# Mutational analysis of a minibinder against a *Pseudonocardia* protein

The target was a cyclic nucleotide-binding domain-containing protein from *Pseudonocardia*.

Target sequence: MARELDRRSTVQDVPGGTVLLRQRSAVDDLIVLVRGRIATLIDFAGTGDLVVETTEESGRAFGWSGLVAPGRATATLRADADSRILRLPIAVVRDGPPRWTAAVCGLVAGALADRTRDLQARWALPASEPVEAPRNA

Starting binder sequence: MSEAIEAFKRQLEAIMASGENVRERLREFGRDVKRALSRAVRRGDKDLAFELGNEMEIEFLKHLVKLRR

Co-folded model of the target and the binder:
Amino acid sequence: MARELDRRSTVQDVPGGTVLLRQRSAVDDLIVLVRGRIATLIDFAGTGDLVVETTEESGRAFGWSGLVAPGRATATLRADADSRILRLPIAVVRDGPPRWTAAVCGLVAGALADRTRDLQARWALPASEPVEAPRNA
Amino acid sequence: MSEAIEAFKRQLEAIMASGENVRERLREFGRDVKRALSRAVRRGDKDLAFELGNEMEIEFLKHLVKLRR
């Protein structure tokens, strides 16, 4: 996270179970995970929320859909463990100088790289065990 | 919506639909998106940078949902 953006952000500690952002709701803040665990959930056709990703990666950003009209959340974010986050107002980033755009886009690039790796991992073999010698009693 | 963004969306859809060399093609695709994002930032094209980031996240999430089903 760029240090000049830290002065415009707030730190928040949240307990596990806290919903940080609801799908389709207005996005007022960019969220950056400092420590803890955040799940990304999507309600797919009224079947209830599906967890599509969980991360513990410090520095991982969420909520940049707020930077593009109409500024609505693409997914629900939930803390799945006690977590510390940074909240940075979307307006500060959107109206800020080019160096802040560069800093935020660096975080976005990192998050997109994570999603690429997730797709790669899920495309490979399903979550089946490698063929190994079984342990007999 | 930029023509470049629409091309990236079509490319990702084609990679995932084809099932051919998906892992390698995704790696190169991810690098191409990152380079495009960096270029938009360097050119000062804030709207393109934000739109590219947002649209690619939406597309990645759509495909992650499909693979969770």
């Amino acid at each position: 996270m760029a240090r000049e953006l830290d002065r415009r952000s707030t730190v928040q500690d949240v307990p596990g179970g806290t919903v940080l952002l609801r799908q389709r709701s207005a996005v007022d803040d960019l969220i950056v995970l400092v420590r803890g665990r955040i799940a990304t959930l999507i309600d797919f056709a009224g079947t209830g929320d599906l967890v599509v990703e969980t991360t513990e990666e410090s520095g991982r950003a969420f909520g940049w859909s707020g930077l593009v009209a109409p500024g609505r959340a693409t997914a629900t974010l939930r803390a799945d463990a006690d977590s510390r986050i940074l909240r940075l107002p979307i307006a500060v980033v959107r109206d800020g100088p080019p160096r802040w755009t560069a800093a935020v886009c660096g975080l976005v690039a990192g998050a997109l790289a994570d999603r690429t790796r997730d797709l790669q991992a899920r495309w490979a073999l399903p979550a089946s065990e490698p063929v190994e010698a079984p342990r007999n009693a | 919506m930029s023509e470049a963004i629409e091309a990236f969306k079509r490319q990702l859809e084609a990679i995932m639909a084809s099932g051919e060399n998906v892992r390698e093609r995704l790696r190169e695709f991810g690098r191409d998106v990152k380079r495009a994002l960096s270029r938009a930032v360097r050119r000062g094209d804030k709207d393109l940078a934000f739109e590219l980031g947002n649209e690619m996240e939406i597309e990645f999430l759509k495909h992650l949902v499909k693979l969770r089903r």

All structures and binding outcomes described here were predicted computationally, and none was measured experimentally.

## E57->N/R69->Q

The first design combined E57->N with R69->Q and was expected to be a far weaker binder than the starting sequence, which remained the reference. In binder helix 3, E57 had rested against target W64 and formed a salt bridge with target R115, whereas the terminal R69 only grazed target F44. The mutant could not be placed reliably on the target. Loss of the charge pair was a plausible cause, although the two mutations were not separated.

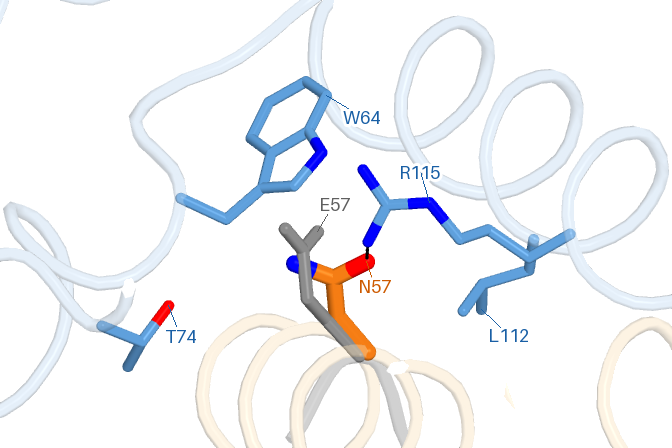
E57->N beside target W64, T74, L112 and R115, with the old side chain in gray, the new one in orange and target residues in blue. The close-ups each come from a single predicted structure, whose polar contacts are dashed; the text follows the consensus of the predictions, so the two can differ.

## G19->F

Predicted binding was reduced by G19->F. This glycine, in the loop between the binder's first two helices, had made only marginal contact with target W123. Phenylalanine packed against that tryptophan, so the added contact did not explain the loss. The loop may have depended on the backbone freedom peculiar to glycine.

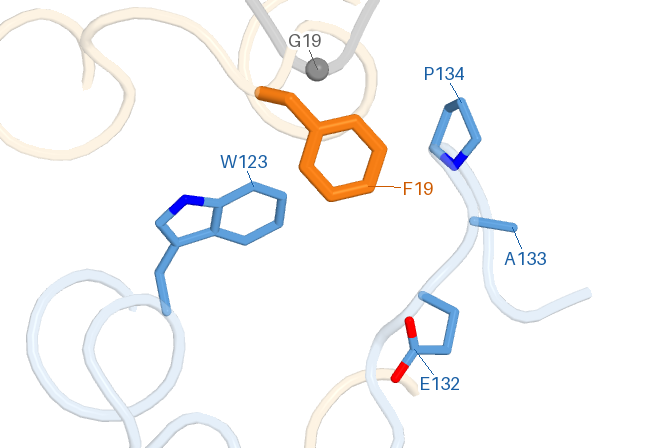
G19->F with target W123, E132, A133 and P134.

## F60->L/L61->N

The helix 3 pair F60->L/L61->N was expected to enhance affinity and became the new reference. At binder position 60, leucine kept the contacts with target L112 and R115 but gave up target L119, which binder M16 now reached. At position 61, asparagine stayed against target I42 and replaced packing on target R115 with a hydrogen bond. An amide may suit the arginine's polar end better than leucine does, but neither mutation could be credited individually.

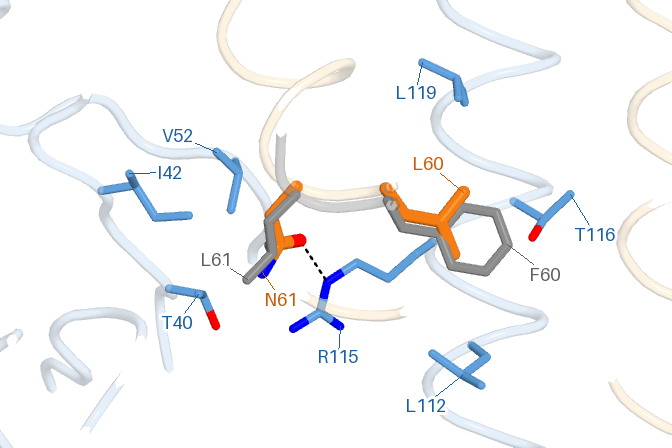
F60->L and L61->N among target I42, V52, L112, R115 and L119.

## V22->W

V22->W, in binder helix 2, was computed to be strongly unfavorable. Valine had contacted target W123, and tryptophan extended this to target Q120 and A124, while the neighboring binder R23 lost its packing on A124. The bulky ring may have crowded a site that valine already filled adequately.

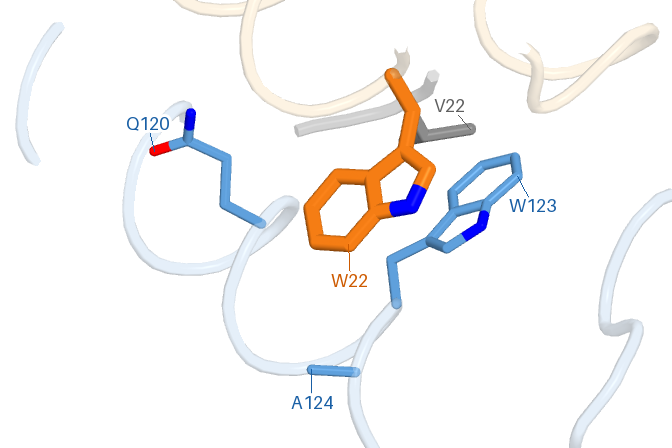
V22->W next to target Q120, W123 and A124.

## E51->L/K66->W

With E51->L/K66->W, predicted binding fell sharply. Both helix 3 residues had played modest roles, E51 brushing target V68 and K66 lying against target F44. No dependable complex was obtained for the mutant, and these small contacts did not account for so large an effect. Exchanging two charged side chains for hydrophobic ones may have blurred the distinction between the helix's binding and solvent-facing sides.

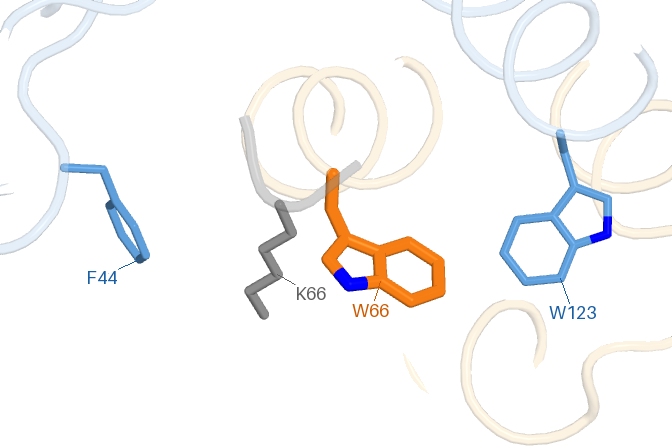
K66->W overlaid on the reference pose, with target F44 and W123.

## R69->N

R69->N left predicted binding essentially unchanged and was not retained. The binder's terminal arginine had leaned on target T47, whereas asparagine found no lasting partner. Nearby, binder L64 and V65 picked up target R122 and L50, respectively. The terminal contact therefore appeared dispensable, or at least easily compensated.

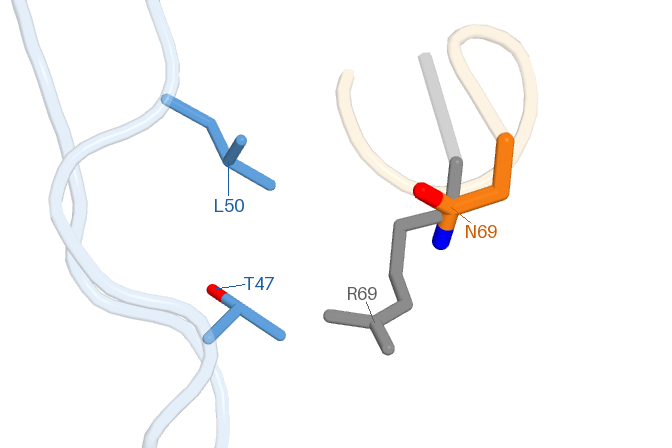
R69->N with target T47 and L50.

## M16->F/L26->W

The design carrying M16->F/L26->W was far inferior to the reference by the score. In binder helix 1, phenylalanine preserved methionine's contact with target W123 but not with L119. In helix 2, tryptophan added target T116 to leucine's partners, L119 and Q120, while binder R23 lost its backbone hydrogen bond to Q120. As with V22->W, aromatic bulk may have disturbed the fit against this target helix, though either mutation could have been responsible.

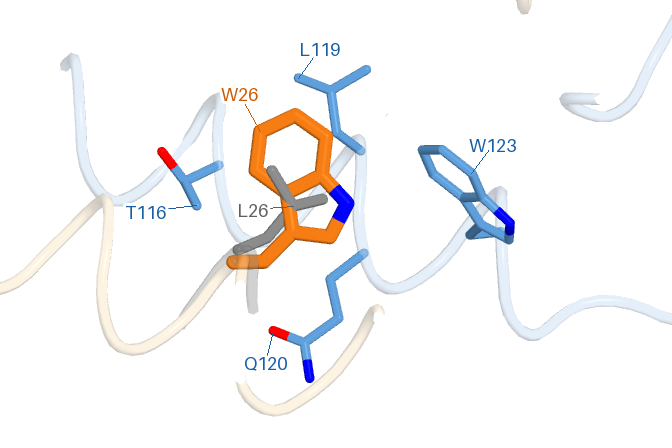
L26->W alongside target T116, L119, Q120 and W123.

## M56->L

M56->L was expected to reduce affinity greatly. Both side chains packed from binder helix 3 onto target L112, so the local contact offered no explanation. Farther away, binder K46 lost a hydrogen bond to the backbone of target G96. Methionine is unbranched and flexible, and a branched replacement may have altered how the helix was seated.

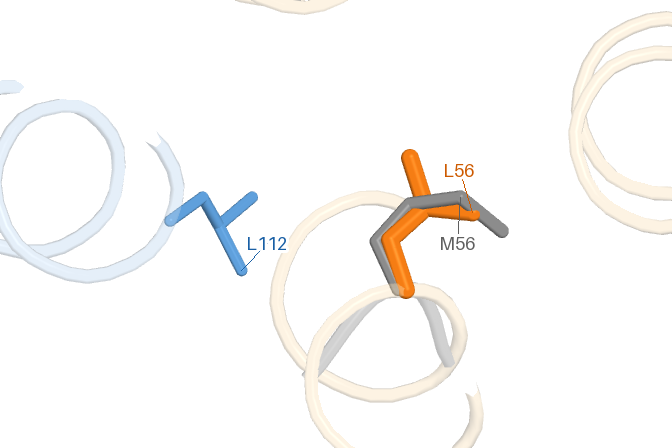
M56->L and target L112.

## N54->D/R69->Q

Together, N54->D and R69->Q were computed to be roughly neutral, and the reference stood. Aspartate in binder helix 3 maintained asparagine's packing on target S65 and V68 and added a hydrogen bond to S65. At the terminus, glutamine only skimmed target T47 and L50, where arginine had packed on T47. A gain and a loss might have cancelled, but this design alone could not establish that.

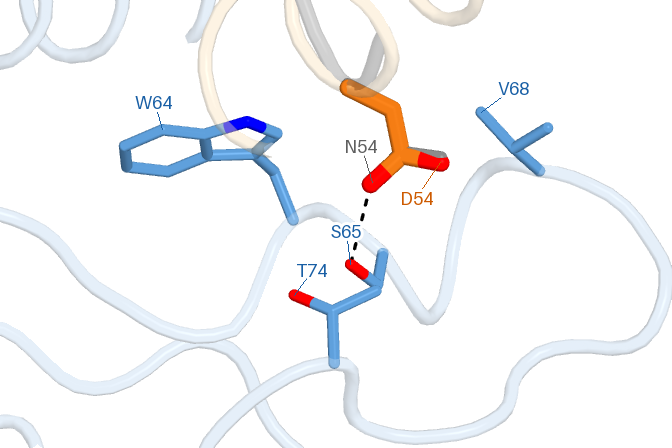
N54->D with target W64, S65, V68 and T74.

## N54->H

Predicted binding was about the same after N54->H, which was not carried forward. Histidine kept the contacts with target S65 and V68 and hydrogen-bonded to the serine, while the backbone of binder G53 gained a hydrogen bond to target W64. Binder K66 lost contact with target F44. The site seemed to tolerate a larger polar residue, but the extra hydrogen bonds brought no net benefit.

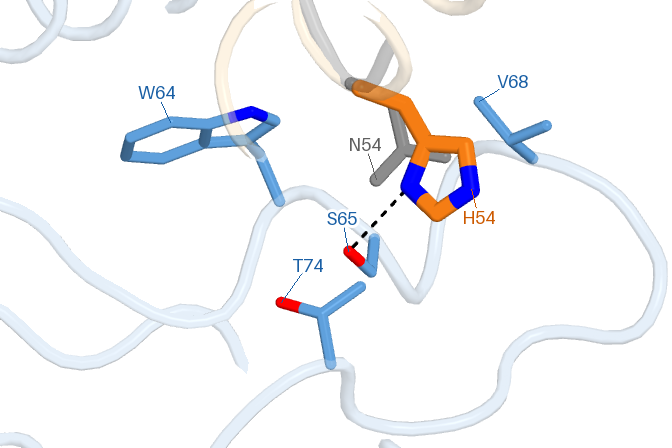
N54->H near target W64, S65, V68 and T74.

## N54->G/L64->D

A much weaker binder was expected from N54->G/L64->D, and no well-defined binding arrangement emerged. Binder L64 had nestled among target V52, R115, D118 and L119, where aspartate would put a charge near nonpolar side chains and another carboxylate. Glycine at binder position 54 removed the side chain facing target S65 and V68 and could also have destabilized helix 3. Either change might have caused the loss.

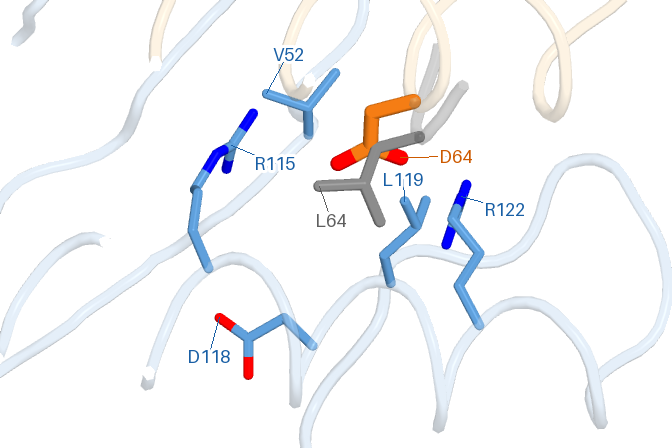
L64->D among target V52, R115, D118, L119 and R122.

## L64->V

L64->V was computed to be unfavorable. Valine retained target V52 and L119 and gained R122, but no longer touched R115 or D118. Hydrophobic character alone was apparently insufficient at this binder position; leucine's longer reach, and perhaps its greater preference for helices, seemed to matter.

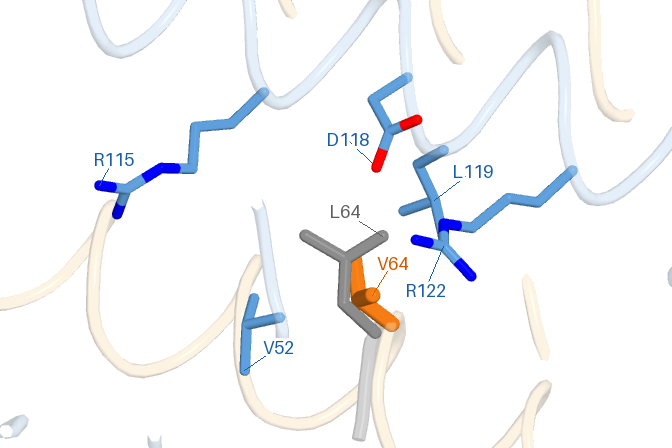
L64->V with target V52, R115, D118, L119 and R122.

## N54->D

Introduced alone, N54->D improved predicted binding, and this design became the reference. Aspartate again added a hydrogen bond to target S65 while preserving the packing on S65 and V68. The binder G53 backbone bonded to target W64, although binder L60 and N61 lost their packing on target L112 and I42, respectively.

Histidine had produced both hydrogen bonds without benefit, so the advantage may have come from aspartate's compact shape or its charged acceptor group. The comparison with N54->D/R69->Q suggested that the terminal glutamine had offset this gain.

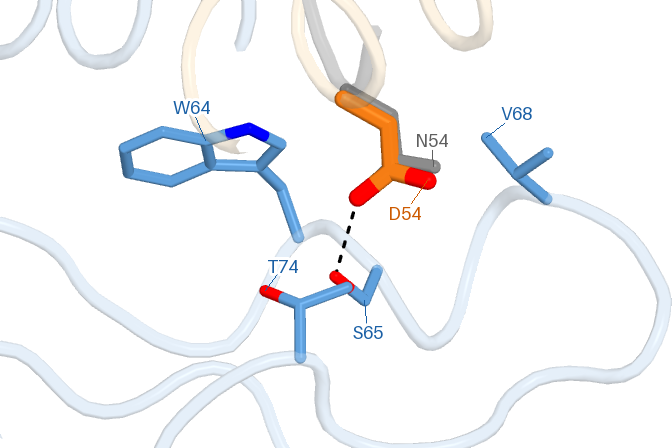
N54->D beside target W64, S65, V68 and T74.

## E57->N

The single mutation E57->N was expected to reduce affinity relative to the new reference. Asparagine still lay against target W64, but a hydrogen bond replaced glutamate's salt bridge and packing with target R115. A shorter, neutral side chain thus appeared to be an incomplete substitute for the charge pair, consistent with the first design.

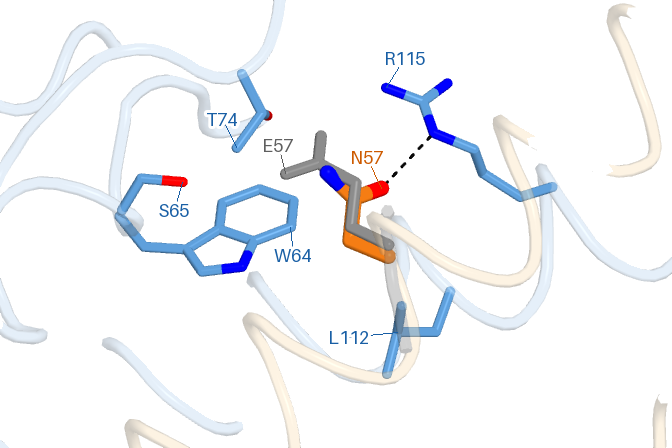
E57->N with target W64, S65, T74, L112 and R115.

## M56->I

By the score, M56->I was inferior to the reference. Isoleucine contacted target L112 just as methionine had, and binder E57 even gained a hydrogen bond to target W64, leaving the decline unexplained by contacts. Since leucine had also fared poorly, the position appeared to prefer methionine's long, unbranched shape.

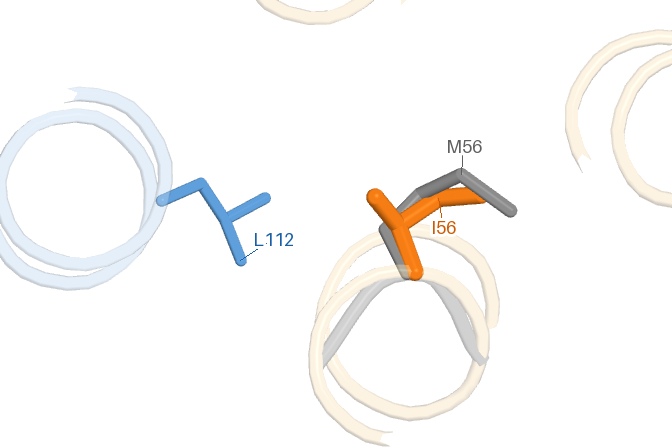
M56->I next to target L112.

## L60->E

L60->E was computed to be highly unfavorable. Binder L60 had packed against target R115, and although glutamate can pair with arginine, the mutant had no reliable placement on the target. Both residues previously accommodated here were hydrophobic, suggesting that the cost of burying a carboxylate outweighed any electrostatic attraction.

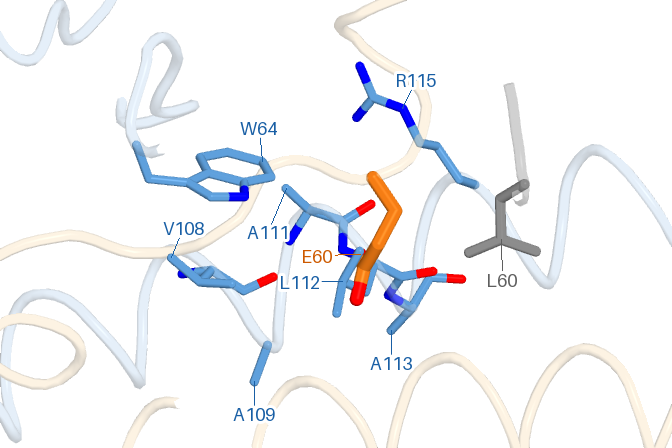
L60->E overlaid on the reference pose, with target residues including W64, V108, L112 and R115.

## The final design and the target's preferences

The best design carried N54->D/F60->L/L61->N. It was expected to be a far stronger binder than the starting sequence, and its interface was predicted with confidence.

Final binder sequence: MSEAIEAFKRQLEAIMASGENVRERLREFGRDVKRALSRAVRRGDKDLAFELGDEMEIELNKHLVKLRR

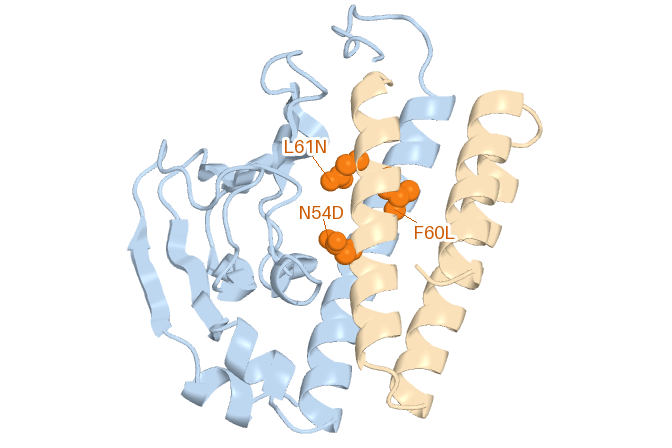
The whole final complex, with the target in pale blue, the binder in pale orange and side chains that differ from the start as orange spheres.

The predictions favored an interface carried mainly by binder helix 3, with polar and nonpolar residues in specific places. The preferred polar residues were aspartate at 54 for target S65, glutamate at 57 for the salt bridge with target R115, and asparagine at 61 for a hydrogen bond to the same arginine. The preferred nonpolar residues were methionine at 56 against target L112, leucine at 60 against target R115, and leucine at 64 reaching from target V52 to D118 and L119. Binder L60 and N61 were supported only as a pair.

Around this helix, binder M16, V22 and L26 covered target L119, Q120 and W123, where the predictions favored moderately sized hydrophobic side chains over large aromatics. Binder L37, V41 and F50 packed around target C105 but were never varied, and the terminal position 69 tolerated asparagine.

The predictions argued against replacing the binder's loop glycine with phenylalanine, branching at 56, removing the charge at 57, placing an acid at 60, shortening the side chain at 64, or making 51 and 66 hydrophobic together. Across these designs, suitable shape and charge appeared to count for more than additional contacts.